# An antibody Fv against the N-terminal segment of a UPF0033 domain

A methionine at the very start of the chain, flexible and hydrophobic, marks this site on a UPF0033 domain-containing protein from the TACK group. The site runs from that residue along the N-terminal loop and onto the neighbouring strands. All structures and binding effects described here are predicted by computation, and none is measured.

Target sequence: MSSLKIYKELDLTSSSCAGPIGELSSVIDELRDGEAVKVILGDEATKKDITLWSKKKGLKIVQESQEGSKYVLLISK

Starting Fv: VH: QVQLQESGPGLVKPSQTLSLTCSFSGFSLSEEGYDVGWIRQPSGKGLEWLAYIDWDDDTGYNPSLKSRLTISKDTSKNQVSLKITSVTAADTAVYFCARDTIYPLDYWGQGTLVTVSS VL: DIQMTQSTSSLSASVGDRVTITCRASQRIFSNLAWYQQKPGKAVKLLIYSASTLQSGVPSRFSGSGSGTDYTLTISSLQQEDFATYFCQQTYSDTVTFGQGTKLEIK

Predicted starting complex, target first:
């Protein structure tokens, strides 16, 4: 099956504090081919930081969207 | 431009095998990342997923319809076929084929009505 | 199998109304949910995938939201062409299932 599967959702809307990259990194380690993690972010600066971190880790940002005022990324390996 | 079109017999007698063909254009099942699936809508009911086949020959079937379904492809003709054995009146439905990519079922055919009647 | 329930089978509304259609999964599906629009005699149209991502070419008055087991499709200002039947679909399980549909009718 070719469609993308979301493995987990991570709500990081209060994520400017310690821990959020560690949780994201742990979930990323669990992903299989064709899977993504949905990351929900509270502001554009945090979105930019997660995007940069993902690129440095060799990850793919498969989709970007907004849910109201929140930013949403789908991240895969 | 992606298009899919179903063709089928229109009328099938009970206990016979229903054969359906999906002809498509604008993509190929020789290309990585594409699936074609079959969905039906029985009269007065919602949508029911039946089967898929992907570019890599992987297949999946609705377990409720188990051994009655066979899906196959002819990549050179851009066709996918579905067979349903031992049909009954419950198999009367509109049958759709649809493409699956990173986006689920992003293009559908217009459907073909199959009636199972004595 | 994951059962998808659309509790409202038929909904009446007027042009300009805000309309919400709901879909509930029998277990958590982690936003692996799509919304489709069906009109008689026309190909089914994908509106939203991954619960909230709008398909290309779909008007911005359509939006999706939800998490866990509860998901919604919202039409912010109903147009004449939006009267149709709407289905949700989960893609979390290898066995794909659909809701039974919600028919949106003119009031």

Numbering is sequential along each chain and follows no antibody scheme. Binder residues are labelled heavy or light, and all others belong to the target.

In the starting model, heavy Asp35, heavy Tyr52 and light Val96 gather around Met1, while heavy CDR-H3 lies along Ser3. The light chain also meets Lys5, Ile6 and the strand residues Glu9, Lys38, Gln63 and Glu67. Each candidate is made from, and compared with, the parent sequence, meaning the best design up to that point.

## Light CDR-L1 beside Lys8 and Glu9

Mutating light phenylalanine 30 to isoleucine increases predicted affinity. The phenylalanine only grazes the stretch from Ile6 to Glu9, whereas isoleucine settles against Lys8 and Glu9, perhaps because a compact, branched side chain fits their aliphatic stems better. Light Ser31 loses its backbone hydrogen bond to Glu9, but heavy Asp100 gains bonds to the Ser2 and Ser3 backbone, and light Ser50 meets Ile6. This candidate becomes the parent sequence.

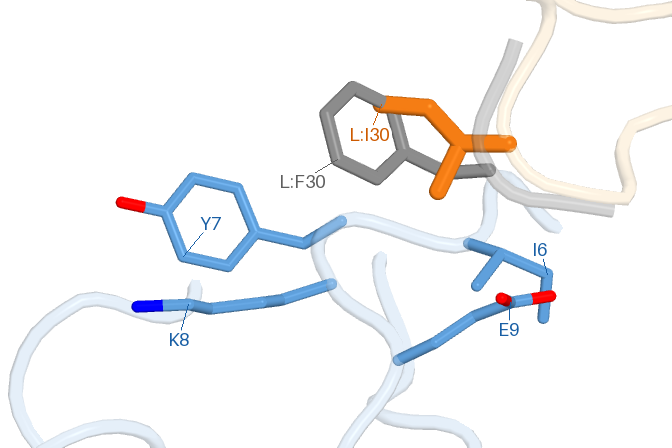
Light phenylalanine 30 (gray) to isoleucine (orange), with target Ile6, Tyr7, Lys8 and Glu9 in blue. Each close-up shows one of several predicted models, with close polar atoms joined by dashes; some don't hold up in repeat predictions, and the text doesn't count them.

## The loops flanking Ser2 to Ile6

With heavy threonine 101 to serine and heavy proline 104 to glycine, the modelled interface deteriorates. Heavy Thr101 shares a main-chain hydrogen bond with Ser3, and heavy Pro104 rests against the same residue. The new serine merely brushes Ser2 and Ser3, and the glycine holds no lasting contact. Both mutations free the backbone, which may loosen CDR-H3, although their effects cannot be separated.

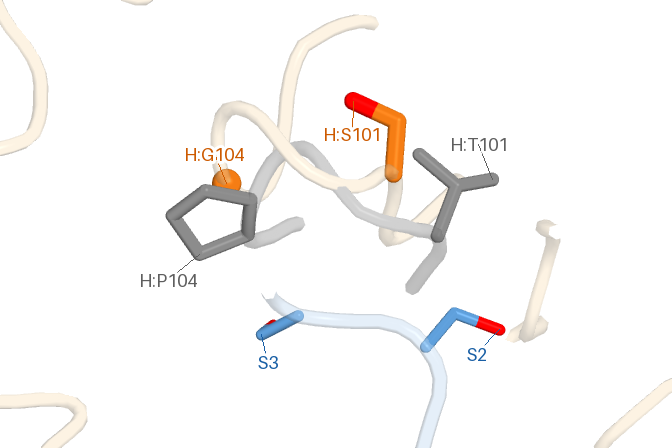
Heavy threonine 101 to serine and heavy proline 104 to glycine, beside target Ser2 and Ser3.

The candidate combining light asparagine 32 to aspartate with light serine 52 to tyrosine is a far poorer predicted binder. In the parent sequence, light Asn32 lies against Ile6 and hydrogen-bonds to its backbone, while light Ser52 bonds to Glu67. The candidate has no reliable modelled placement, so any explanation is tentative. Aspartate lacks the amide's hydrogen-bond donor, and tyrosine may be too long to serve as serine does.

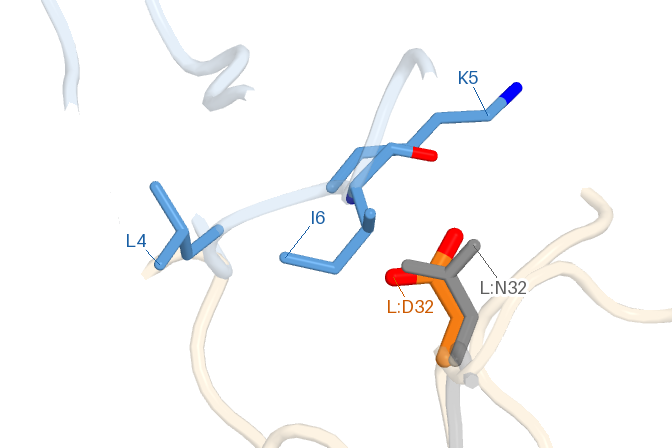
Light asparagine 32 to aspartate, overlaid on the parent's pose near target Leu4, Lys5 and Ile6.

When heavy threonine 101 to glutamate accompanies light serine 50 to threonine, predicted affinity decreases. The glutamate preserves the main-chain bond to Ser3, and light Thr50 reaches Leu74 as well as Ile6. Elsewhere, light Ser52 gains a bond to Lys38, but heavy Asp35 and heavy Asp100 each give up an interaction with Ser2, and light Ile30 leaves Glu9. These losses may outweigh the gains.

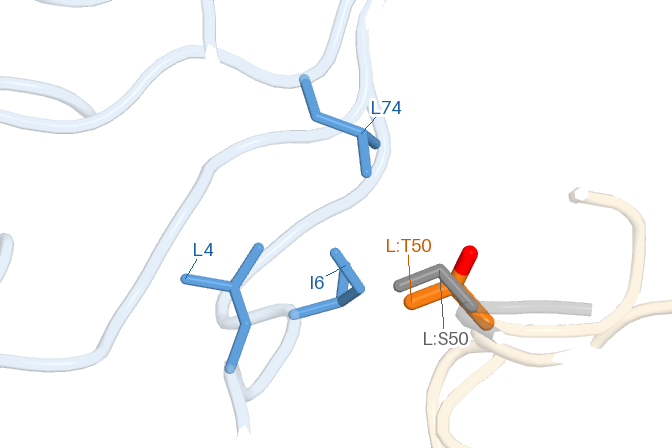
Light serine 50 to threonine, with target Leu4, Ile6 and Leu74.

Heavy tyrosine 34 to asparagine leaves predicted affinity essentially unchanged. Either side chain only skims Ser2, suggesting that the ring contributes little to the interface. Heavy Asp100 loses its bond to the Ser2 backbone without evident cost, and the mutation is not carried forward.

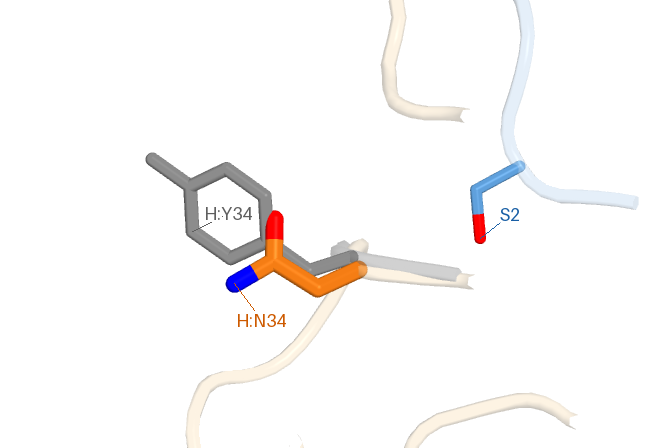
Heavy tyrosine 34 to asparagine, next to target Ser2.

## Heavy CDR-H3 and the target's N-terminus

Changing heavy proline 104 to threonine makes the modelled interface deteriorate sharply. The proline sits against Ser3, and with threonine the Fv cannot be placed on the target with confidence. Because this mutation stands alone, it shows that the position matters in the models. The proline ring plausibly both supports Ser3 and restrains the loop.

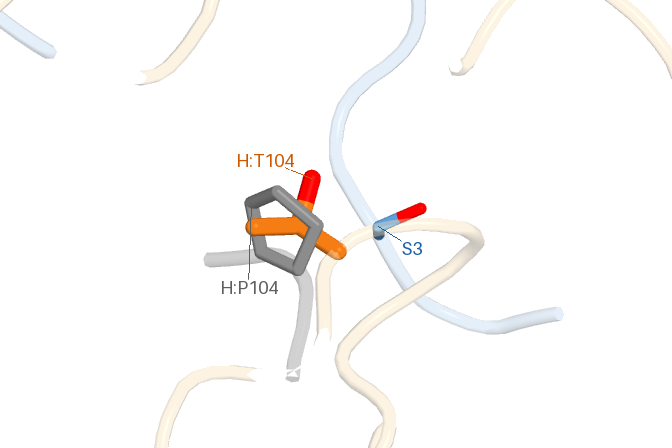
Heavy proline 104 to threonine, superimposed on the parent's pose at target Ser3.

Heavy threonine 101 to phenylalanine, together with heavy proline 104 to serine, gives a much poorer predicted binder. Both original residues engage Ser3, and no dependable complex emerges once they are replaced. Loss of the proline could be enough, as the preceding candidate suggests, so the effect of the bulky phenylalanine remains uncertain.

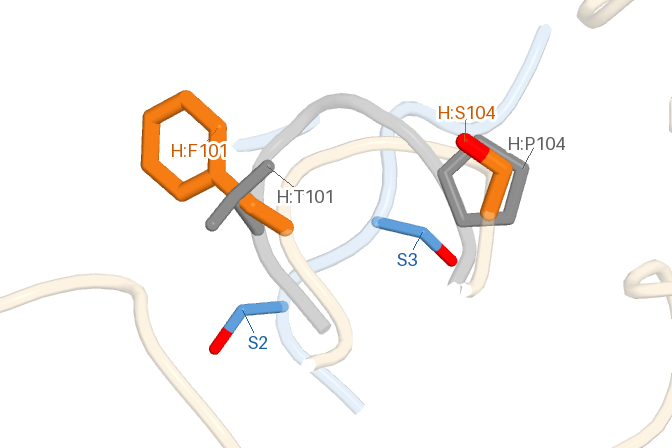
Heavy threonine 101 to phenylalanine and heavy proline 104 to serine, laid onto the parent's pose by target Ser2 and Ser3.

With heavy aspartate 100 to isoleucine and light tyrosine 49 to asparagine, predicted affinity increases greatly. Heavy Asp100 hydrogen-bonds to the backbone of Ser2 and Ser3. Isoleucine forgoes those bonds, stays against Ser3 and adds contact with Met1. A hydrophobic neighbour may suit the methionine while avoiding the cost of burying a charge.

In the framework, light Tyr49 has only glancing contact with Gln63 and Leu74, and the asparagine has none that persists. Light Ser52 gains a bond to target Ser65, and light Ser65 meets Glu67, while light Ser50 leaves Ile6. Neither mutation can be credited alone, and both enter the parent sequence.

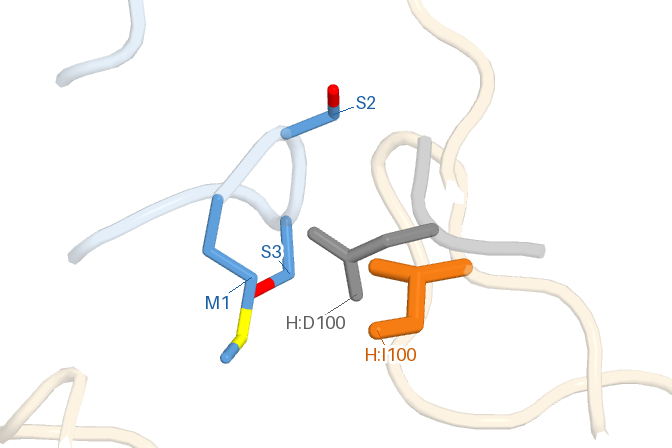
Heavy aspartate 100 to isoleucine, with target Met1, Ser2 and Ser3.

## Around Met1, Lys5 and Ile6

Pairing heavy isoleucine 100 to aspartate with light tyrosine 92 to asparagine decreases predicted affinity steeply. The aspartate hydrogen-bonds to Ser3 but does not cover Met1. In CDR-L3, light Asn92 keeps the backbone bond to Lys5 while losing the packing that the tyrosine supplies. Each mutation removes a nonpolar contact, and either or both could be responsible.

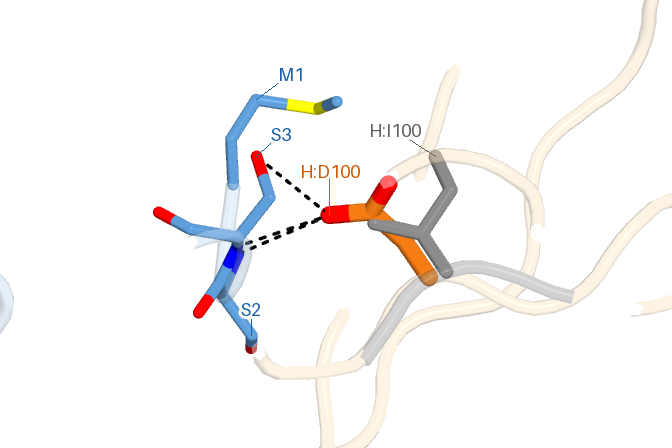
Heavy isoleucine 100 to aspartate, beside target Met1, Ser2 and Ser3.

Heavy tyrosine 52 to methionine and heavy isoleucine 100 to arginine together cause the modelled interface to deteriorate severely. Both parent residues press against Met1, and the candidate finds no trustworthy binding orientation. Removing an aromatic wall while adding a long, charged side chain probably disrupts the methionine's surroundings.

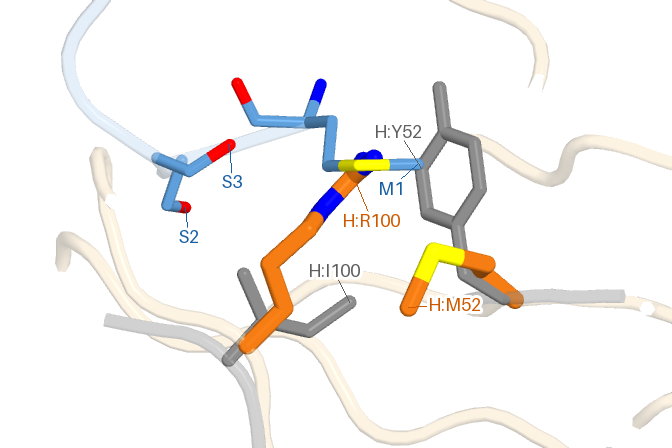
Heavy tyrosine 52 to methionine and heavy isoleucine 100 to arginine, overlaid on the parent's pose with target Met1, Ser2 and Ser3.

A candidate carrying heavy tryptophan 55 to tyrosine and light asparagine 32 to isoleucine is a far poorer predicted binder. Its position on the target is uncertain. In the parent sequence heavy Trp55 hardly reaches Ser2, whereas light Asn32 bonds to the Ile6 backbone, which an isoleucine side chain cannot do. Both candidates that replace this asparagine fare badly, pointing to its amide, though neither isolates it.

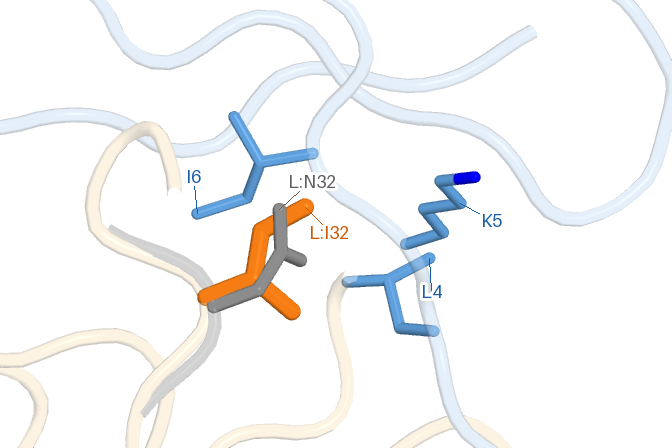
Light asparagine 32 to isoleucine, placed on the parent's pose near target Leu4, Lys5 and Ile6.

## The CDR3 loops at Leu4 and Lys5

On mutation of light tyrosine 92 to tryptophan, predicted affinity decreases. Tryptophan retains both the backbone bond and the packing with Lys5, and the only loss is elsewhere, between light Ser65 and Glu67. The contacts offer no clear explanation.

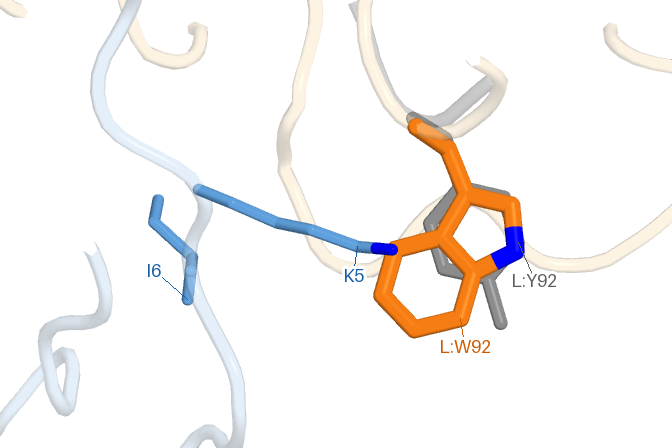
Light tyrosine 92 to tryptophan, with target Lys5 and Ile6.

Heavy isoleucine 102 to tryptophan produces a much poorer predicted binder. The main-chain bond that this position makes with Leu4 survives, and the indole adds packing against that residue. However, light Ser31 no longer rests on Lys38, light Ser52 loses its bond to target Ser65, and light Ser65 parts from Glu67. The large ring may shift the Fv enough to loosen the light chain's hold on the strands.

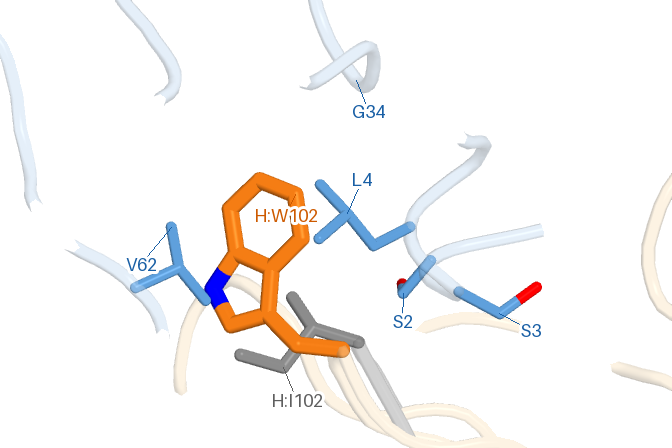
Heavy isoleucine 102 to tryptophan, among target Ser2, Ser3, Leu4, Gly34 and Val62.

After light tyrosine 92 is mutated to alanine, the modelled interface deteriorates drastically. No convincing bound arrangement remains, and a methyl group is presumably too small to replace the ring along Lys5. Taken with the tryptophan and asparagine candidates, this suggests a preference for an aromatic side chain of tyrosine's size.

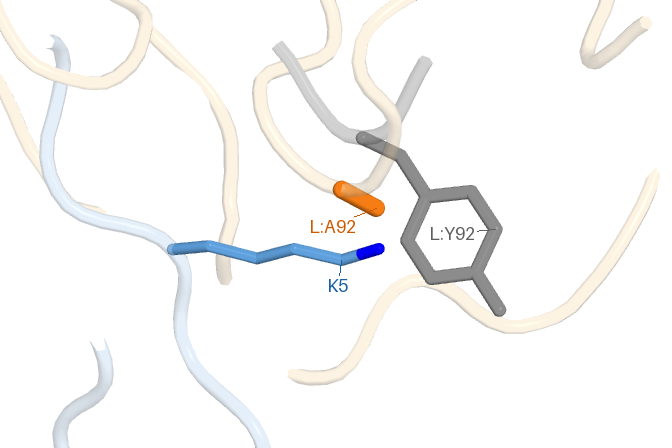
Light tyrosine 92 to alanine, superimposed on the parent's pose at target Lys5.

## Heavy CDR-H3 beside Gln63

With heavy tyrosine 103 to aspartate, the modelled interface improves. The tyrosine makes only marginal contact with Ser3 and Gln63, whereas aspartate hydrogen-bonds to Gln63, probably because its short carboxylate is well placed to accept from the glutamine amide. Light Ser50 also gains a bond to Gln63, while light Ser65 loses contact with Glu67. The mutation is kept.

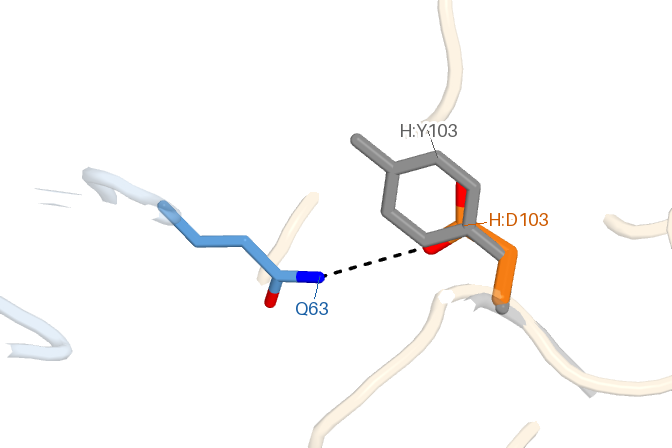
Heavy tyrosine 103 to aspartate, next to target Gln63.

## The interface as a whole

This candidate is the best overall and a far better predicted binder than the starting Fv. It differs from the start in carrying heavy Ile100, heavy Asp103, light Ile30 and light Asn49.

Final Fv: VH: QVQLQESGPGLVKPSQTLSLTCSFSGFSLSEEGYDVGWIRQPSGKGLEWLAYIDWDDDTGYNPSLKSRLTISKDTSKNQVSLKITSVTAADTAVYFCARITIDPLDYWGQGTLVTVSS VL: DIQMTQSTSSLSASVGDRVTITCRASQRIISNLAWYQQKPGKAVKLLINSASTLQSGVPSRFSGSGSGTDYTLTISSLQQEDFATYFCQQTYSDTVTFGQGTKLEIK

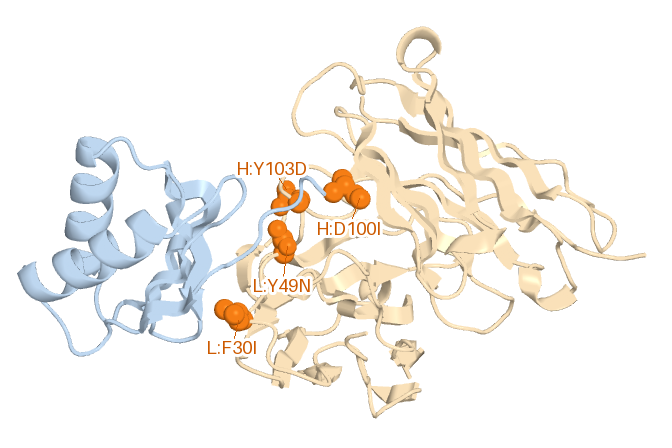
The final complex, with the target pale blue, the binder pale orange and the side chains that differ from the start as orange spheres.

The predictions favor a binder that encloses Met1 and follows the backbone of the loop after it. Aromatic and aliphatic side chains form the enclosure: heavy Trp49, heavy Tyr52, heavy Ile100 and light Val96. Heavy Asp35 bonds to Ser2, heavy Thr101 and heavy Ile102 pair their main chains with Ser3 and Leu4, and heavy Pro104 provides a rigid support. Lys5 is best served by tyrosine at light position 92, although its listed partner in the final model is light Asp94, through a salt bridge. The Ile6 backbone appears to need the amide of light Asn32.

On the strands, the models favor a compact hydrophobic residue at light position 30 and small hydrogen-bonding groups elsewhere. Heavy Asp103, light Ser50 and light Thr53 meet Gln63, light Ser31 meets Glu9 and Lys38, and light Ser52 meets target Ser65 and Glu67.

The predictions argue against replacing heavy Pro104, enlarging heavy Ile102 to tryptophan, or making light Tyr92 either smaller or larger. Less certainly, since the evidence comes from paired mutations, they also disfavor a charge at heavy position 100 and the loss of the amide at light position 32.